# Substitutions in a nanobody designed against an Acidobacteriota cupin

The starting design was a 119-residue nanobody set against the β-strands of a cupin type-2 domain-containing protein from an Acidobacteriota bacterium. All structures and binding outcomes described here were predicted computationally, not measured.

Target sequence: MTPQEIRASALDSNQIGSSGLPGVHTKVVFGDPSRPNFYTILLFVSPHTTIQAHSHRDDRIATVVSGEWHFGYGDHFDAKSLKTLPPGSVYSEPGGIGHNHFARTDAEAVIVEISGYGPTDTHYFDARNDPKSRESK

Starting nanobody: QVQLQESGGGLVQAGGSLRLSCAASGSDFILLPAGWYRQAPGKLRELVAAIAFSGFAYYADSVKGRFTISRDNAKNTVYLQMNSLKAEDTAVYYCNAAVLRGLDVERYWGQGTQVTVSS

Numbering is sequential along each chain and follows no antibody scheme. The interface was largely hydrophobic. The binder's CDR1 lay on target V29, F30, T40 and L42, and CDR2 covered F30, F38, I61, T63 and S115, with a backbone hydrogen bond to E113. CDR3 reached I6, K27, V29 and F44, while framework residue L47 rested on F30. This design was the first baseline, the running best against which each trial was compared.

## Trial 1. R107D

Binder R107, in CDR3, packed against target V29 and hydrogen-bonded to its backbone. With R107D, the binder was predicted to hold the target about as before. The aspartate made no lasting contact, suggesting that the arginine's interactions were dispensable.

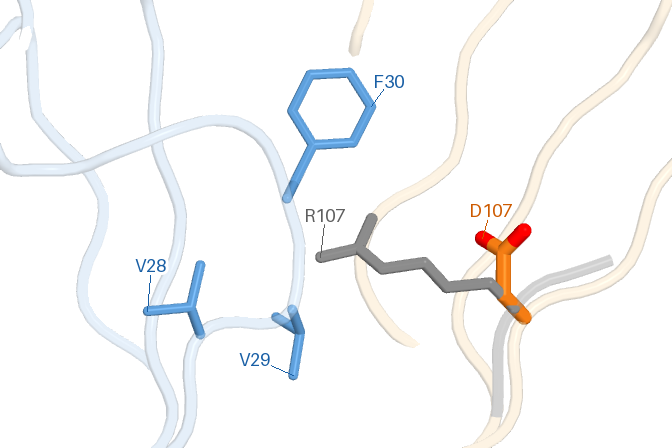
R107D beside target V28, V29 and F30, with the old side chain gray, the new one orange and target residues blue. In every panel, a dashed line is a polar contact in that particular model; only those that persist from model to model count as bonds in the text.

## Trial 2. A52E

In CDR2, binder A52 only grazed target F38, T40, E113 and S115. A52E probably made a worse binder, according to the prediction. No reliable pose emerged, but a longer, acidic side chain may have been crowded here and repelled by E113.

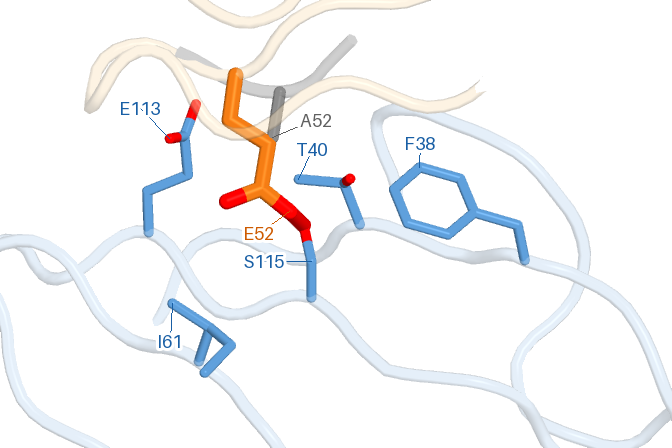
A52E with target F38, T40, I61, E113 and S115.

## Trial 3. L103E

Binder L103, in CDR3, lay against target I6 and F44. L103E was expected to have little effect on affinity. The glutamate kept F44 but lost I6, and binder F56 gained target G116. Its methylene groups may have supplied enough nonpolar surface to replace the leucine.

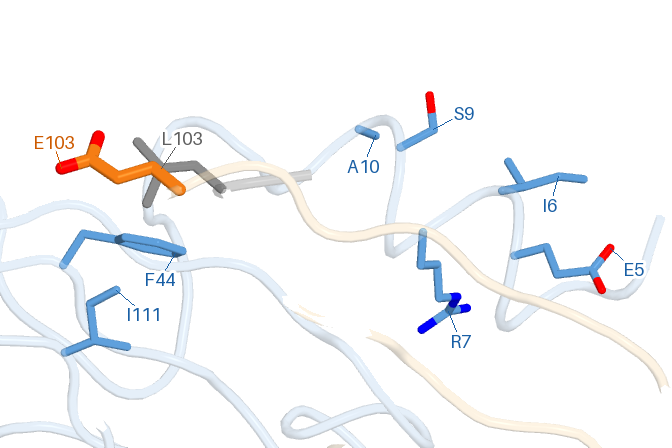
L103E with target I6, F44, I111 and neighbouring residues.

## Trial 4. F53L

Binder F53, in CDR2, packed on target T63 and formed the backbone hydrogen bond to E113. For F53L, the result was a large gain in predicted binding, and it became the baseline.

Leucine kept both interactions. Next to it, binder S54 gained packing on target I61 and a backbone hydrogen bond to T63, while F56 reached G116. The smaller side chain probably let the loop settle more closely against the strands.

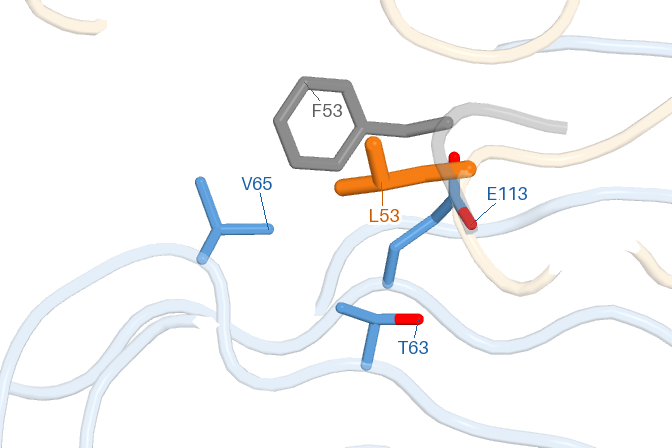
F53L with target T63, V65 and E113.

## Trial 5. L53Y

L53Y placed an aromatic ring at the same binder position, where leucine met target T63 and E113. The prediction was that it would render the binder far weaker than the baseline. Tyrosine retained those contacts, but binder S54 lost both I61 and its bond to T63. As with phenylalanine, the ring apparently kept the neighbouring residue from seating.

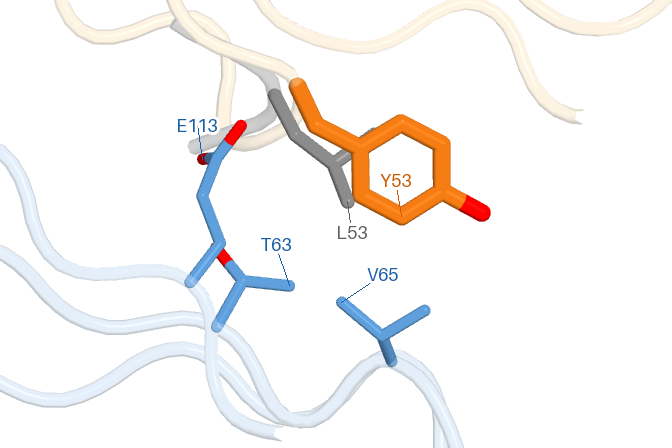
L53Y with target T63, V65 and E113.

## Trial 6. L53R, F56S, A98Y and L100N

In CDR2, binder L53 met target T63 and E113, and F56 covered F38, I61, S115 and G116. In CDR3, A98 brushed V29 and L100 packed on I111. With all four replaced, computed binding worsened sharply. No dependable pose was found. Exchanging three hydrophobic side chains for polar ones was a plausible cause, though none could be singled out.

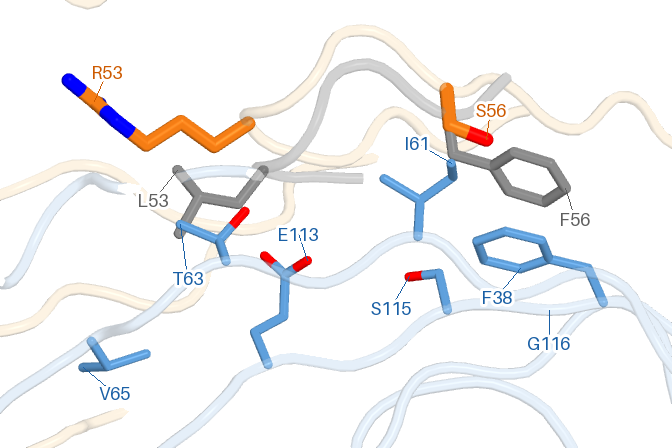
F56S and L53R with target residues including F38, I61, T63 and E113.

## Trial 7. Y58I

Binder Y58, in CDR2, rested on target F38 and Y117. With Y58I in place, the modelled binding was about as tight as before. Isoleucine kept F38 and exchanged Y117 for F30. Elsewhere, binder P33 gained E113, A50 lost F38, and F56 lost S115 and G116. These shifts may have balanced, and an aromatic ring seemed unnecessary here.

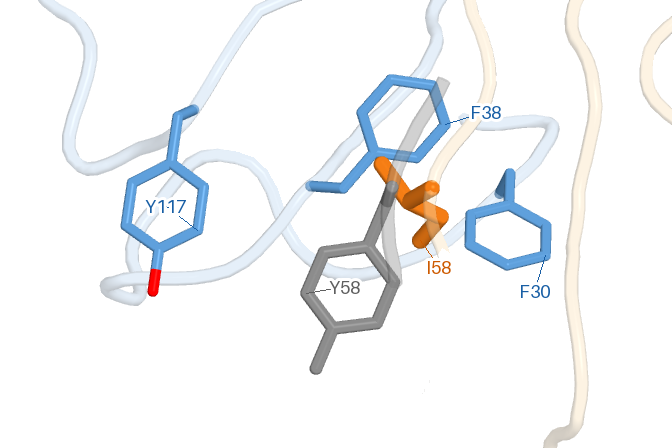
Y58I with target F30, F38 and Y117.

## Trial 8. V105E

Binder V105, in CDR3, packed against target K27 and V29. The V105E variant was predicted to be a poorer binder. Glutamate kept both contacts, added L42 and formed a salt bridge with K27, while binder S54 lost I61. Removing water from a carboxylate beside hydrophobic residues may have cost more than the ion pair returned.

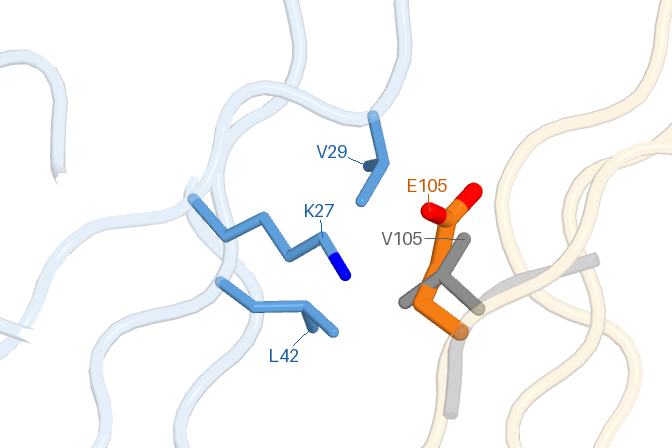
V105E with target K27, V29 and L42.

## Trial 9. P33A, A52K, Y58L and L103F

Binder P33, in CDR1, sat on target V29, F30 and T40, and A52 lightly touched F38, T40, E113 and S115. Y58 met F38 and Y117, and L103 met M1 and F44. The expected effect of the four substitutions on affinity was strongly detrimental. The complex could not be placed with confidence. Lysine may have crowded position 52, as glutamate seemed to, but its effect was not isolated.

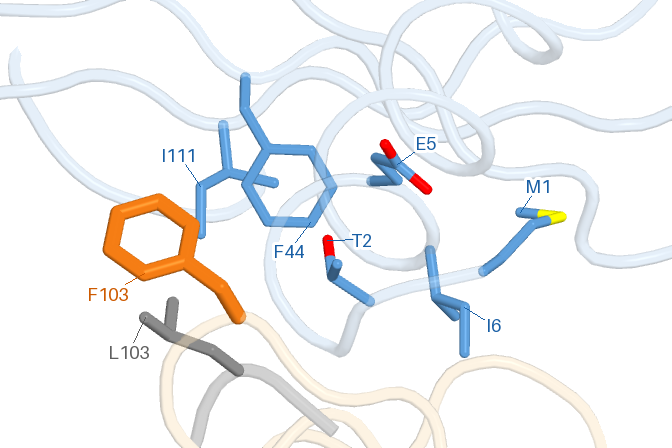
L103F with target M1, I6, F44, I111 and nearby residues.

## Trial 10. P33V

P33V changed only the binder proline lying on target V29, F30 and T40. The calculation showed a gain in binding over the baseline, and the substitution was carried forward.

Valine packed on F30, F38 and T40 and made a backbone hydrogen bond to E113. Proline lacks an amide hydrogen, so freeing this donor while keeping a compact, nonpolar side chain was a likely explanation. Binder L32, S54 and A98 also gained target V65, V90 and V29, respectively, although S54 lost I61 and F56 lost S115.

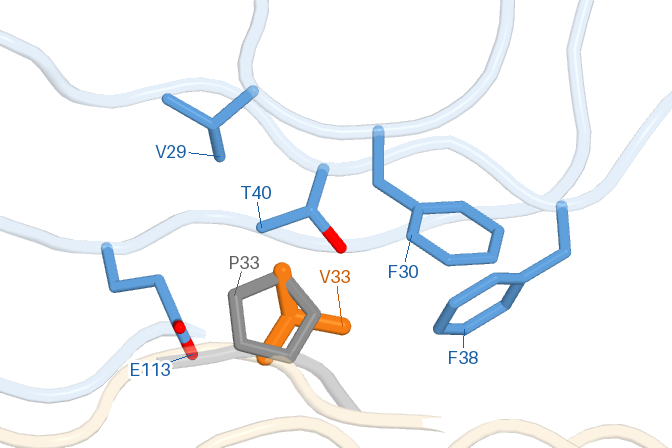
P33V with target V29, F30, F38, T40 and E113.

## Trial 11. I30M, L32R, V33L and L53H

Binder I30 touched target V65, L32 touched L42 and V65, V33 covered F30, F38 and T40, and L53 lay on T63. The last two also bonded to E113 through the backbone. Together, the substitutions were predicted to leave the binder much less potent. Without a credible pose the cause remained uncertain, although arginine would be a poor match for L42 and V65.

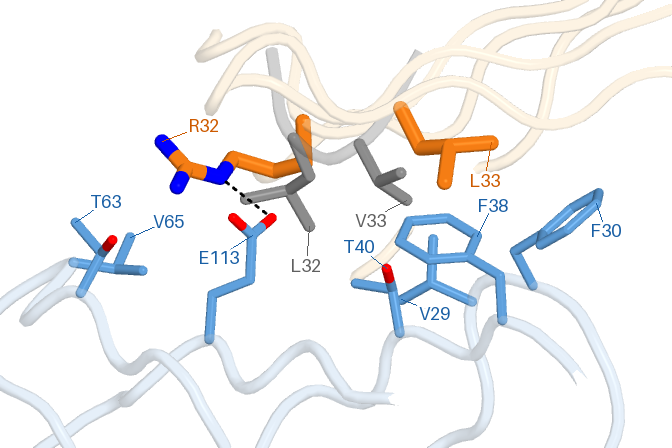
V33L and L32R with target residues including F30, T40, V65 and E113.

## Trial 12. S54P

Binder S54 packed on target V90 and made a backbone hydrogen bond to T63. With S54P, predicted binding worsened. Proline kept V90 but lost the bond, consistent with its missing amide hydrogen. Packing also shifted, with gains at target V29, E113 and S115, and losses for binder L32 on V65, V33 on F38 and framework Y37 on F30.

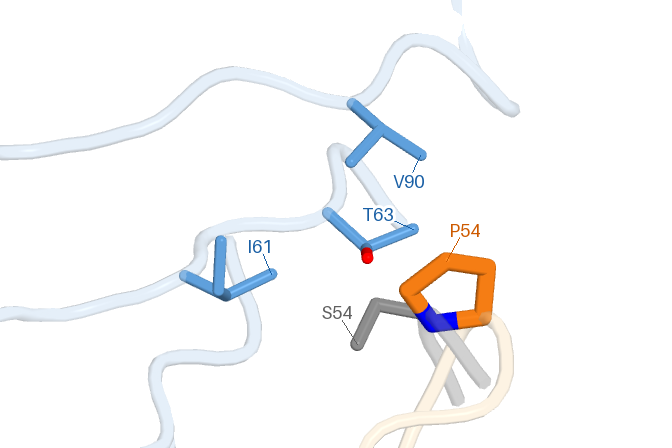
S54P with target I61, T63 and V90.

## Trial 13. V33Q, A52R, F56M and R107E

Binder V33 met target F30, F38, T40 and E113, and F56 packed on F38 and I61. A52 skimmed F38, E113 and S115, as R107 did V29 and F30. Once all four were changed, the binder was computed to bind far more loosely. No trustworthy pose resulted. A polar residue at 33 or a long one at 52 could have disrupted the packing.

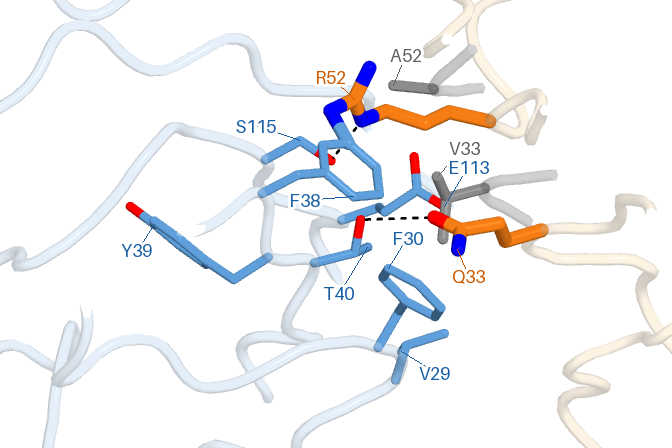
V33Q and A52R with target residues including F30, F38, T40 and E113.

## Trial 14. V33D, A50T, S54I and A98E

Binder V33 and A50 both rested on target F30 and F38, with V33 also meeting T40 and E113. S54 engaged T63 and V90, and A98 touched V29. This combination was predicted to be a much worse binder. Its placement was unresolved, but two new carboxylates facing largely nonpolar surface, one near E113, may have been responsible.

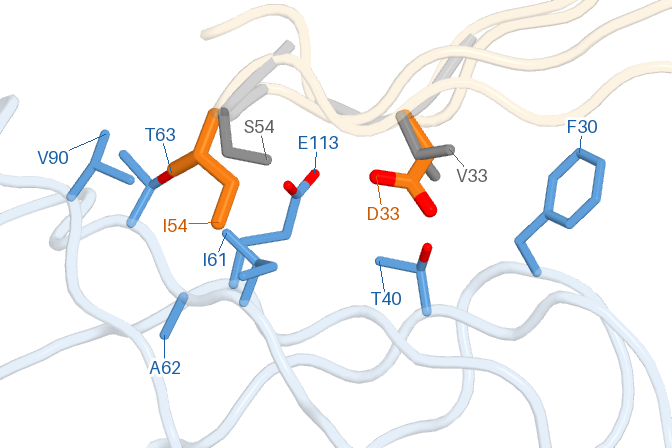
V33D and S54I, laid onto the earlier design's pose, with target residues including F30, T40, T63 and E113.

## Trial 15. F56M, Y58M, L103F and E106Y

Binder F56 packed on target F38 and I61, Y58 on F38 and Y117, and L103 on F44. E106, in CDR3, had no persistent contact. The predicted effect on affinity was beneficial, and all four substitutions entered the baseline.

M56 spanned F38, I61, S115, G116 and Y117, M58 retained F38, and F103 added I111 to F44. Y106 made no steady contact. Binder V33 traded F38 for V29, Y37 lost F30 and S54 lost V90. Flexible methionines and a broader ring may have fitted the surface better, but the credit could not be divided.

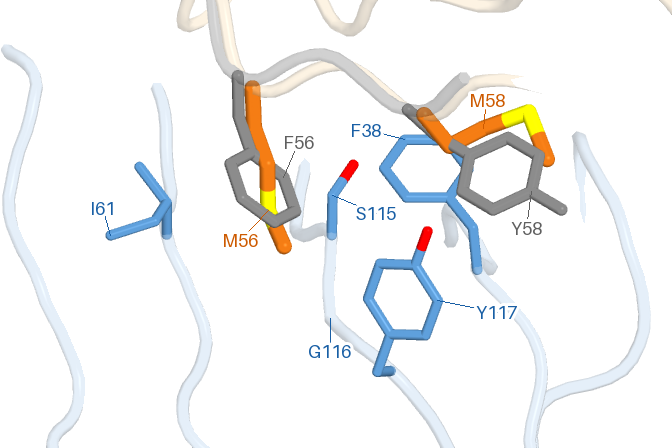
F56M and Y58M with target F38, I61, S115, G116 and Y117.

## Trial 16. L32M, A50W, L53S and F103D

Binder L32 lay on target L42 and V65, A50 on F30, and F103 on F44 and I111, while L53 met T63 and E113. Modelled binding of the variant showed a large loss relative to the baseline.

M32 kept its contacts, W50 added F38, and S53 gained another hydrogen bond to E113. D103, however, scarcely reached F44, and binder V33 lost V29. Reduced nonpolar surface at 53 and 103, or bulk at 50, may have outweighed the additions.

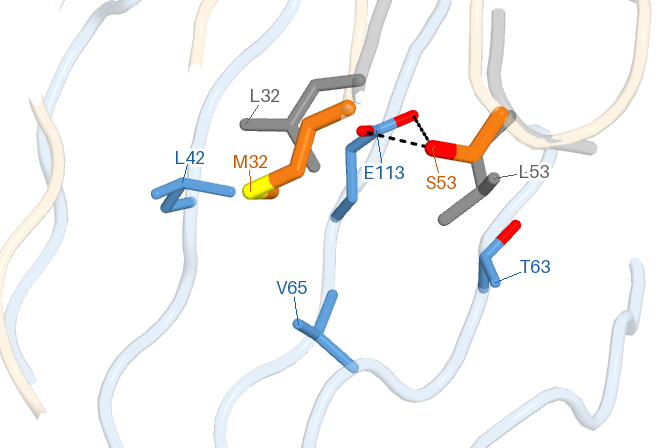
L32M and L53S with target L42, T63, V65 and E113.

## Trial 17. D104N

Binder D104, in CDR3, packed against target R7, in a helix, and formed a salt bridge with it. D104N was expected to leave the binder about equally potent, and the baseline stood. Asparagine held no stable contact, suggesting that the ion pair contributed little.

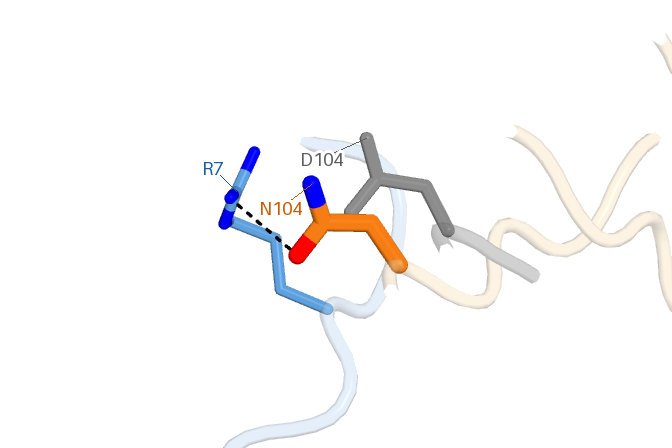
D104N with target R7.

## The final design and what the target favored

The best design came from trial 15 and carried P33V, F53L, F56M, Y58M, L103F and E106Y. It was predicted, with a confidently modelled interface, to bind far better than the start.

Final nanobody: QVQLQESGGGLVQAGGSLRLSCAASGSDFILLVAGWYRQAPGKLRELVAAIALSGMAMYADSVKGRFTISRDNAKNTVYLQMNSLKAEDTAVYYCNAAVLRGFDVYRYWGQGTQVTVSS

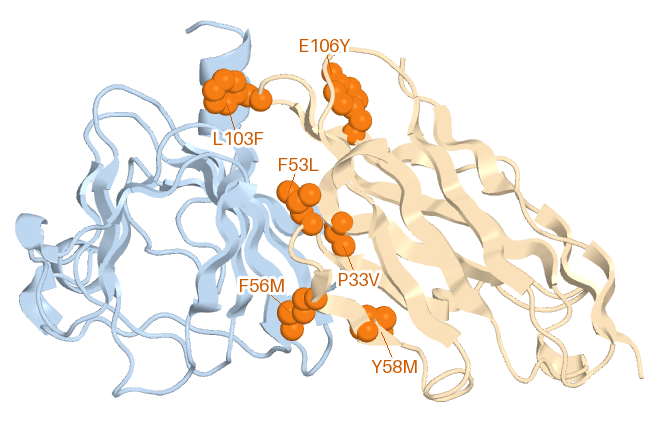
The final complex, with the target pale blue, the binder pale orange and side chains that differ from the start as orange spheres.

The predictions favored close nonpolar packing on the target's strands, secured by backbone hydrogen bonds from binder 33 and 53 to target E113 and from 54 to T63. They preferred valine to proline at 33, over target V29, F30 and T40, and leucine to phenylalanine or tyrosine at 53, beside T63. Alanine suited 52, serine 54 and valine 105. Methionines at 56 and 58 near target F38, and phenylalanine at 103 against F44 and I111, were supported only as part of a group.

Binder positions 58, 103, 104 and 107 each tolerated a single substitution, and neither salt bridge showed a clear predicted benefit. The predictions argued against aromatic rings at 53, proline at 54, glutamate at 52 or 105 and, less specifically, several polar or charged replacements across the hydrophobic face.